The binder covers a patch of helices and loops on an RGS domain-containing protein from ray-finned fish (Actinopterygii), where charged side chains are interspersed with a phenylalanine and two isoleucines. It is a helical minibinder of 94 residues. All structures and changes in binding described here are computed, and none has been confirmed by measurement.

Target sequence: MESENSLEVPERSGRPTPHEAQEWGRSLEALLSHHNGIQAFRSFLRSEFSEENIEFWVACQDYRATKSAAKVVPKARKIYSEYISIQAPKEINLDSQTREAITHSLAHPTMCCFNAAQRRVYSLMEKDSYPRFLKSQMYQDLIGSGQR

Starting binder sequence: MKESERKEIENKLEKLKEDGKVVEKIHEDKELDEEMAYEIVRLLTRLAGPDPEMYEIRKAMKEVQKDRSKLDKFVEMLRKMIEKLIEEFEEELQ

Modelled complex:
Amino acid sequence: MESENSLEVPERSGRPTPHEAQEWGRSLEALLSHHNGIQAFRSFLRSEFSEENIEFWVACQDYRATKSAAKVVPKARKIYSEYISIQAPKEINLDSQTREAITHSLAHPTMCCFNAAQRRVYSLMEKDSYPRFLKSQMYQDLIGSGQR
Amino acid sequence: MKESERKEIENKLEKLKEDGKVVEKIHEDKELDEEMAYEIVRLLTRLAGPDPEMYEIRKAMKEVQKDRSKLDKFVEMLRKMIEKLIEEFEEELQ
């Protein structure tokens, strides 16, 4: 599960440096571009009772990176059952129109079928959770602790 | 209102009513089930949106994890939010 997907990923000491964490403050995009940023933000969202948002976002990134045609349908259905269905255990906040569109696409899912939902969740995090993360004790400790 | 929108509101009501029963069970037993409480607060966070009372509920959840004497206060806050949301969604169905 924790396998890195890039040869350029540096060896880890187990925690990000303060300079890495400071870069995350530039934008939500910067925070989500790095494994350590995603994990820190996920921990914060857990404490805010909304971790499904980042989990869904990451699942959609993985879905779009799928190279095997045989894996597209199973992955799409797994994302739907976990996050989209009104019975989903980690249901994200979607309007009925967006949910209906995804439901209708499940028979023949495209690589873009979750894009609208992913953008909605990203917008929710950017407008709400991300500003609070930057003010959180968790983030302040990371940028000011001198963890090297 | 579209039929799909009505069904979504009805599903939200069903979930809220089930969580209401869990809250009353916690109250009767005088024991916090942290996993169930977490899931209730997660649902309320999603359904209430930016309601300022949700900040207080999330704070109360963290307090009761550390100090069980706060359980009655936490239960009452959950009950009030659940009742508020049920009332709002029932009004939408009319």
């Amino acid at each position: 599960m924790e396998s890195e997907n890039s040869l350029e990923v540096p060896e880890r000491s187990g925690r990000p440096t303060p300079h890495e964490a400071q870069e995350w403050g530039r934008s939500l995009e910067a925070l989500l571009s790095h494994h350590n940023g995603i994990q820190a933000f996920r921990s914060f969202l857990r404490s805010e009772f909304s971790e499904e948002n980042i989990e869904f976002w990451v699942a959609c990134q993985d879905y779009r990176a799928t190279k095997s045609a045989a894996k597209v349908v199973p992955k799409a259905r797994k994302i739907y059952s976990e996050y989209i269905s009104i019975q989903a255990p980690k249901e994200i906040n979607l309007d009925s129109q967006t949910r209906e569109a995804i439901t209708h696409s499940l028979a023949h899912p495209t690589m873009c079928c979750f894009n609208a939902a992913q953008r909605r969740v990203y917008s929710l995090m950017e407008k709400d959770s991300y500003p609070r993360f930057l003010k959180s004790q968790m983030y302040q400790d990371l940028i000011g602790s001198g963890q090297r | 209102m579209k039929e799909s929108e009505r069904k979504e509101i009805e599903n939200k009501l069903e979930k809220l009513k089930e969580d209401g029963k869990v809250v009353e069970k916690i109250h009767e037993d005088k024991e916090l089930d942290e996993e169930m409480a977490y899931e209730i607060v997660r649902l309320l966070t999603r359904l209430a949106g930016p309601d300022p009372e949700m900040y207080e509920i999330r704070k109360a959840m963290k307090e009761v994890q550390k100090d069980r004497s706060k359980l009655d206060k936490f239960v009452e806050m959950l009950r009030k939010m659940i009742e508020k949301l049920i009332e709002e969604f029932e009004e939408e169905l009319q």

Each mutant is made from the working design, the best binder so far, and compared with it. Mutations always refer to the binder.

The first mutant is Glu8Ser/Arg42Trp. Glu8, in helix 1, lies against target Ser96 and forms a salt bridge with Arg99. Arg42, in helix 2, touches target Phe49, pairs with Glu52 and hydrogen-bonds to the Pro89 backbone. Given these mutations, predicted binding drops sharply. No reliable binding arrangement emerges. Two salt bridges are removed at once, so their contributions cannot be separated.

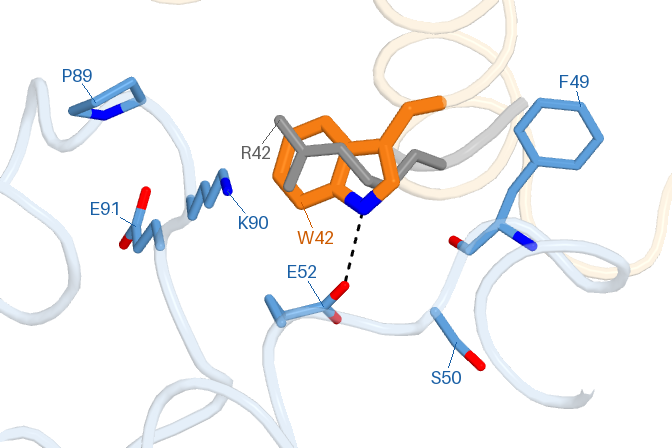
Arg42Trp is shown with the old side chain in gray, the new one in orange, and target residues including Phe49, Glu52 and Pro89 in blue. These views use one predicted model apiece and draw its polar contacts as dashes; the text follows the consensus of the predictions, so the two can differ.

Arg46Met/Lys62Arg alters helices 2 and 3. Binder Arg46 rests on target Glu91, Ile92 and Asn93, making a salt bridge and a backbone hydrogen bond with Glu91, while Lys62 grazes target Ser47. The computed verdict is improved binding, and this becomes the working design. Met46 still lies against Glu91 and Asn93, and Arg62 hydrogen-bonds to the Ser47 backbone. The salt bridge at position 46 thus seems dispensable, although either mutation could account for the gain.

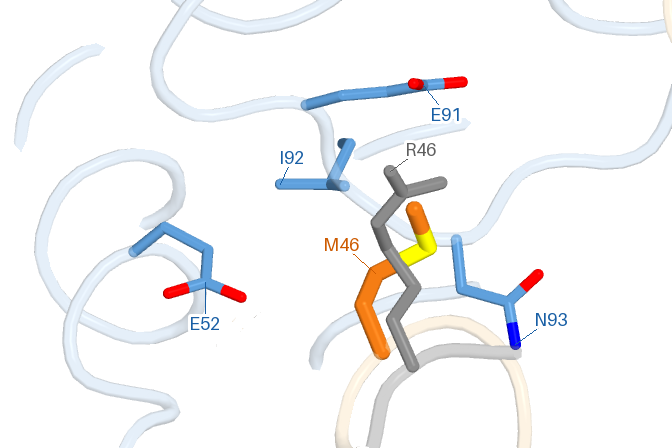
Arg46Met is shown beside target Glu91, Ile92 and Asn93.

Arg42Ile replaces the arginine that now contacts target Glu52, Lys90 and the Pro89 backbone. It appears strongly detrimental to predicted binding. The model cannot place the mutant with confidence. Isoleucine has neither a charge nor a side-chain hydrogen-bond donor, which probably leaves the carboxylate and backbone carbonyl without a partner.

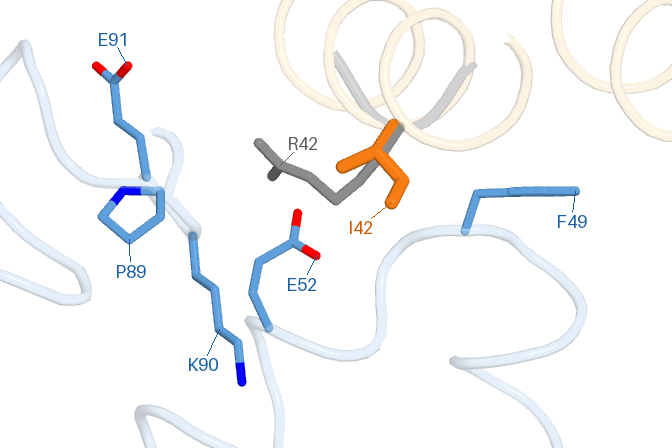
Arg42Ile is overlaid on the working design's pose near target Glu52, Pro89 and Lys90.

Glu8Asp shortens a side chain that touches target Ile86, hydrogen-bonds to Ser96 and pairs with Arg99. Compared with the working design, it produces about equivalent predicted binding and is not adopted. Asp8 loses the Ile86 contact and the hydrogen bond but keeps the salt bridge, suggesting that charge matters more here than length.

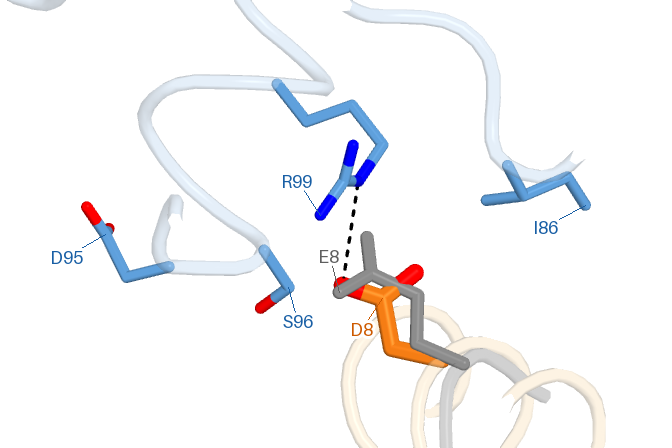
Glu8Asp is shown with target Ile86, Ser96 and Arg99.

In Glu5Ala/Pro50Met, the original Glu5 only brushes target Ser96, and Pro50, in the loop after helix 2, has no lasting target contact. Modelled binding rises, and both mutations are carried forward. Ala5 remains marginal, whereas Met50 lies against target Lys127 and Asp128. Its long, flexible side chain plausibly extends the buried surface, though neither mutation is tested alone.

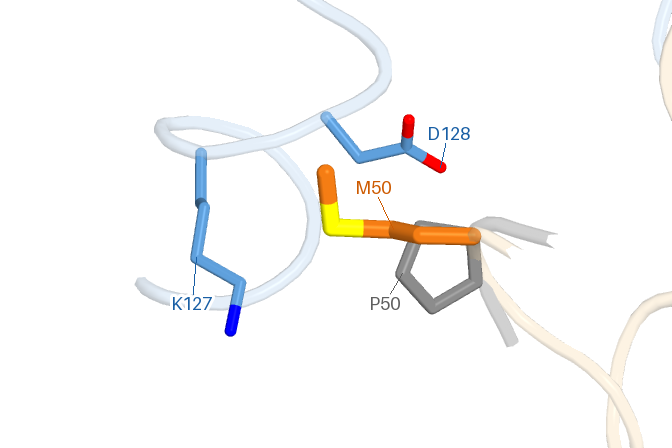
Pro50Met is shown with target Lys127 and Asp128.

Arg42Lys/Met50Ala changes that methionine together with Arg42, which at this stage pairs with target Glu52 and hydrogen-bonds to the backbones of Pro89 and Glu91. The predicted verdict is greatly reduced binding. Lys42 keeps only the salt bridge, Ala50 touches only Asp128, and several contacts elsewhere disappear. Lysine may be unable to reproduce arginine's spread of hydrogen bonds, but the smaller side chain at position 50 may also contribute.

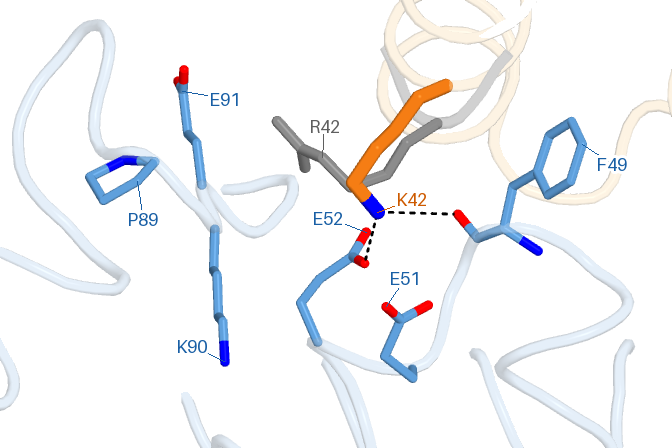
Arg42Lys is shown with target Glu52, Pro89 and Glu91.

Arg42Ile/Arg58Lys removes the same arginine from target Glu52 and the nearby backbone, and also alters Arg58, which in helix 3 lies on target Glu48 and Phe49, close to the like charge of Arg132. The pair appears highly detrimental to modelled binding. No dependable complex is obtained. Arg42Ile had that effect alone, so the result says little about Lys58.

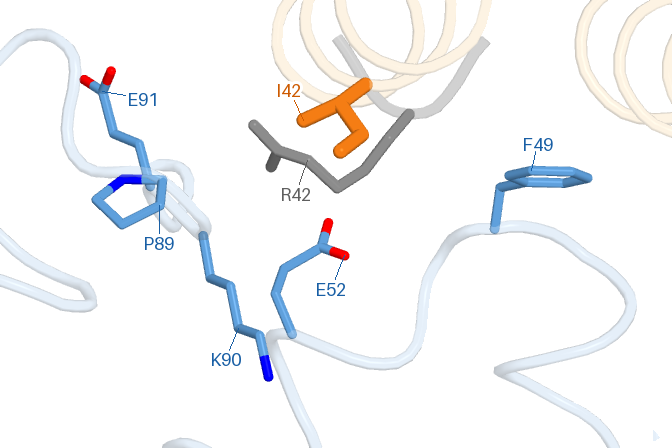
Arg42Ile is shown with target Phe49, Glu52 and Pro89.

Glu39Leu/Thr45Ile changes two helix 2 residues with only glancing contacts, Glu39 with target Pro89 and Thr45 with target Glu48, Phe49 and Ser50. Relative to the working design, it produces far looser predicted binding. The mutant has no well-defined placement. The slight original contacts do not explain this, although a bulkier residue at position 45 might crowd the interface.

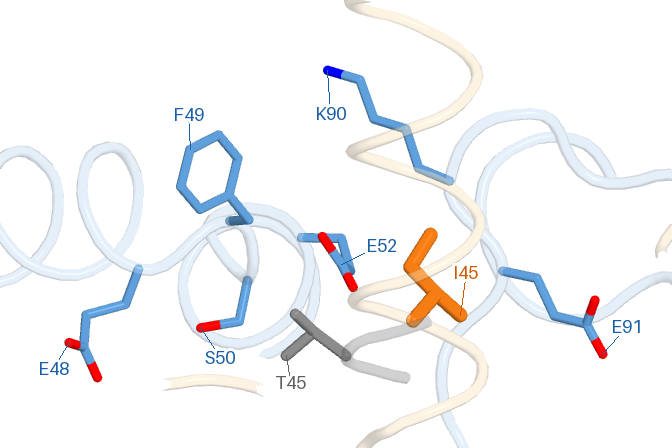
Thr45Ile is overlaid on the working design's pose near target Glu48, Phe49 and Ser50.

Lys2Ala/Glu8Gln neutralizes two salt-bridging residues: Lys2, near the N terminus, pairs with target Glu100, and Glu8 with target Arg99. With these mutations, computed binding drops. Ala2 makes no stable contact, while Gln8 still touches Ser96 and hydrogen-bonds to Arg99. A neutral hydrogen bond may be a poor substitute for the charge pair, but the cost could arise at either position.

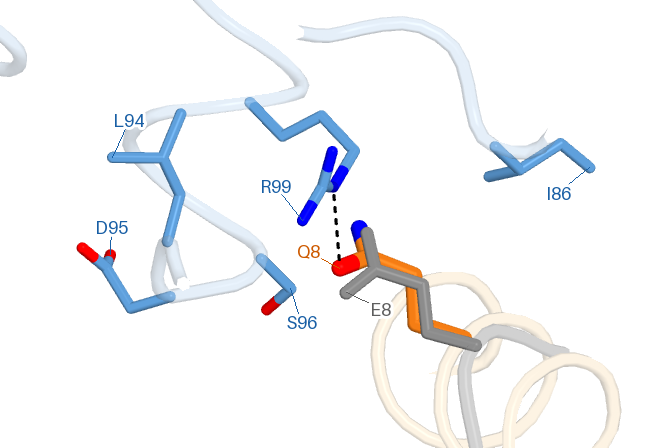
Glu8Gln is shown with target Ile86, Ser96 and Arg99.

Arg58Lys is next made alone, replacing the arginine that lies on target Glu48 and Phe49. The modelled verdict is essentially unchanged binding, and the working design stands. Lys58 keeps the Phe49 contact, hydrogen-bonds to the Glu48 backbone and remains near target Arg132. Either long, basic side chain apparently serves. The Lys2 salt bridge also disappears with no net cost, hinting that it is minor.

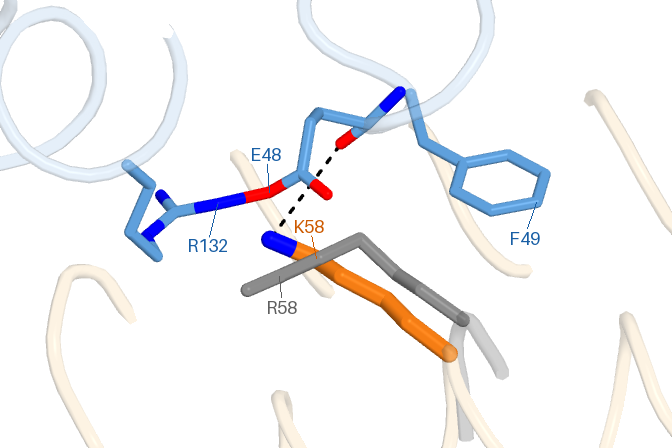
Arg58Lys is shown with target Glu48, Phe49 and Arg132.

Glu8Lys reverses the charge of the residue that touches target Ile86 and Ser96 and pairs with Arg99. It appears severely detrimental to predicted binding. No trustworthy arrangement is found. Repulsion from Arg99 is the likely cause, consistent with the tolerance of aspartate and the losses in the mutants carrying serine or glutamine here.

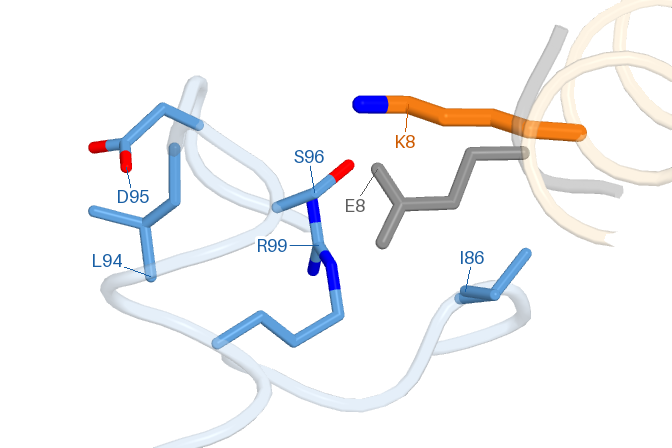
Glu8Lys is shown with target Ile86, Ser96 and Arg99.

Ala5Pro/Met46Arg changes Ala5, at the fringe of target Ser96, and Met46, which lies on target Glu91, Ile92 and Asn93. Against the working design, it produces much looser computed binding. Pro5 remains peripheral, and binder Arg46 recovers its original bonds to Glu91. Binder Glu8 now sits near the like charge of Glu91, and the Lys2 salt bridge is lost. Proline may distort helix 1, but its effect is not separated from that of the restored arginine.

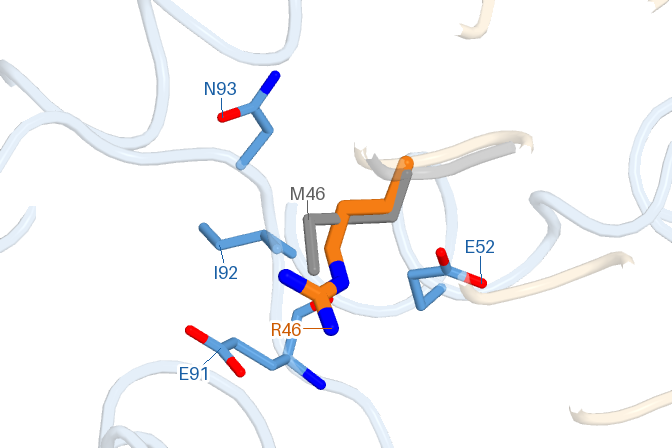
Met46Arg is shown with target Glu91, Ile92 and Asn93.

Arg58Asn puts a short, neutral side chain where arginine lies across target Glu48 and Phe49. Given this mutation, predicted binding falls steeply. The binder can no longer be positioned with confidence. Since lysine is tolerated, the site probably needs the reach to cover Phe49, a positive charge near Glu48, or both.

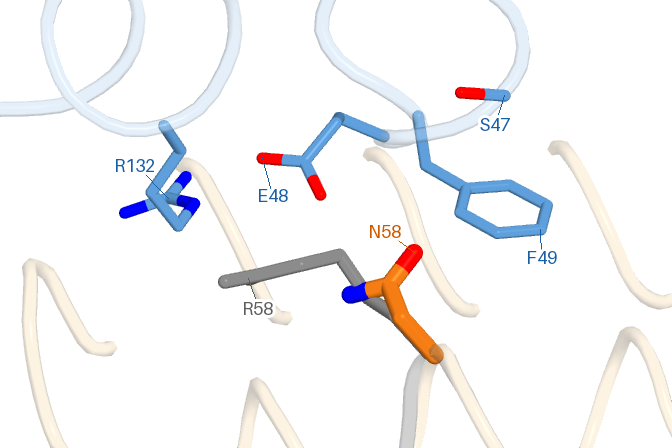
Arg58Asn is overlaid on the working design's pose near target Glu48, Phe49 and Arg132.

Lys59Asp reverses the charge of a helix 3 residue that has no persistent target contact. The predicted verdict is improved binding, and the mutation joins the working design. Asp59 is likewise out of contact, but binder Tyr55 now lies against and hydrogen-bonds to target Asp128, and binder Arg62 pairs with target Glu48. The effect is presumably indirect, perhaps from easing repulsion among the basic residues of helix 3. Both new polar bonds also appeared with Arg58Lys without a gain, so they are not a full explanation.

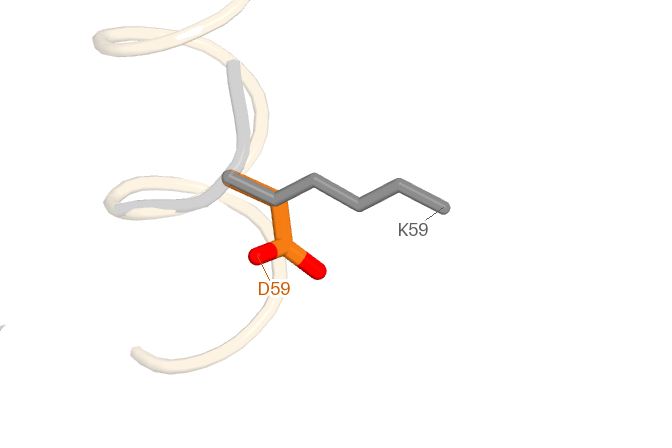
Lys59Asp is shown with no target residue close enough to be drawn.

Asn11Ala/Arg58Lys alters Asn11, which touches target Ile86 from helix 1, and again Arg58, on target Glu48 and Phe49. The pair appears largely inconsequential for modelled binding and is not retained. The Ala11 backbone hydrogen-bonds to target Gln87, and Lys58 forms a salt bridge with Glu48 while still touching Phe49. Binder Lys15 loses its bonds to target Ile86 and Glu91, so gains and losses may offset each other.

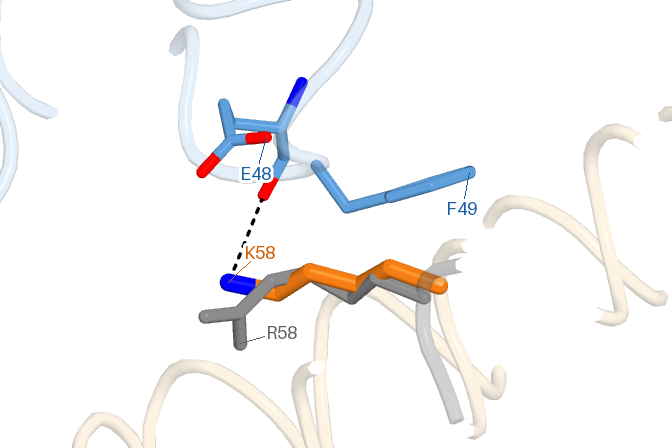
Arg58Lys is shown with target Glu48 and Phe49.

Ile57Val/Glu87Lys changes residues in helices 3 and 4, neither in regular contact with the target. Compared with the working design, it produces looser predicted binding. The new residues also lie outside the interface, yet binder Lys15 loses its bonds to target Ile86 and Glu91. The preceding mutant lost the same bonds without a net penalty, so the contacts leave this result unexplained.

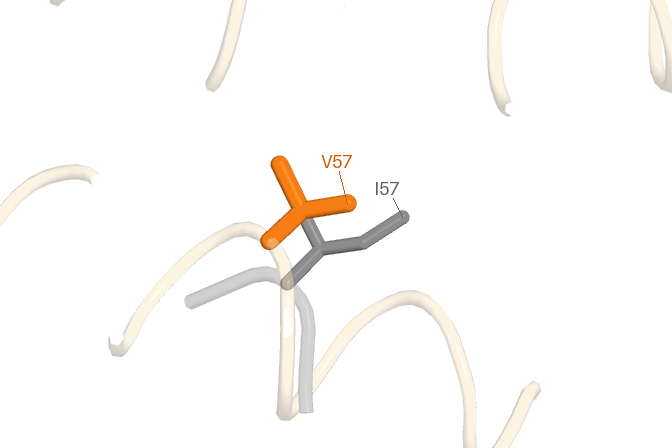
Ile57Val is shown with no target residue near enough to appear.

The best design overall is therefore Glu5Ala/Arg46Met/Pro50Met/Lys59Asp/Lys62Arg. It has a confidently modelled interface and is predicted to bind far better than the starting binder.

Final binder sequence: MKESARKEIENKLEKLKEDGKVVEKIHEDKELDEEMAYEIVRLLTMLAGMDPEMYEIRDAMREVQKDRSKLDKFVEMLRKMIEKLIEEFEEELQ

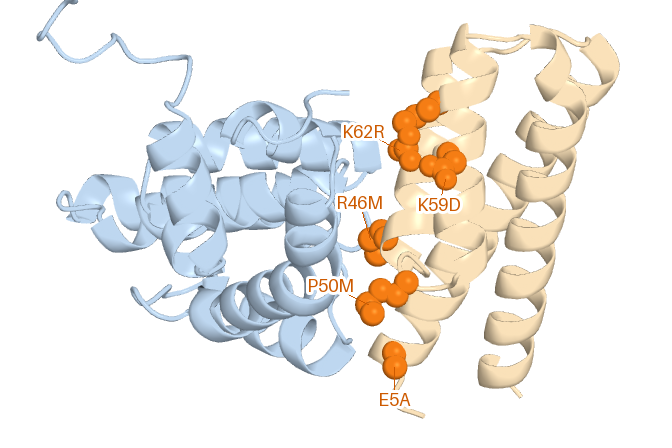
The whole final complex is shown with the target in pale blue, the binder in pale orange and the side chains that differ from the start as orange spheres.

Against this target, the predictions favor three charged anchors on the binder. These are arginine at position 42, facing target Glu52 and the Pro89 backbone, glutamate or aspartate at position 8, facing target Arg99, and arginine or lysine at position 58, across target Glu48 and Phe49. Binder Tyr38, Val41 and Met61 also cover Phe49 in the final model, although none is varied.

Around these anchors, the predictions favor methionine at position 46 against target Glu91 to Asn93, methionine at 50 against target Lys127 and Asp128, and arginine at 62 near target Ser47 and Glu48, each supported only by paired mutations. Aspartate at 59 is favored on its own despite making no direct contact. The predictions argue against replacing Arg42, removing or reversing the negative charge at position 8, and placing a short neutral residue at 58. With less certainty, they also disfavor proline at position 5 and the combination of larger hydrophobic residues at 39 and 45.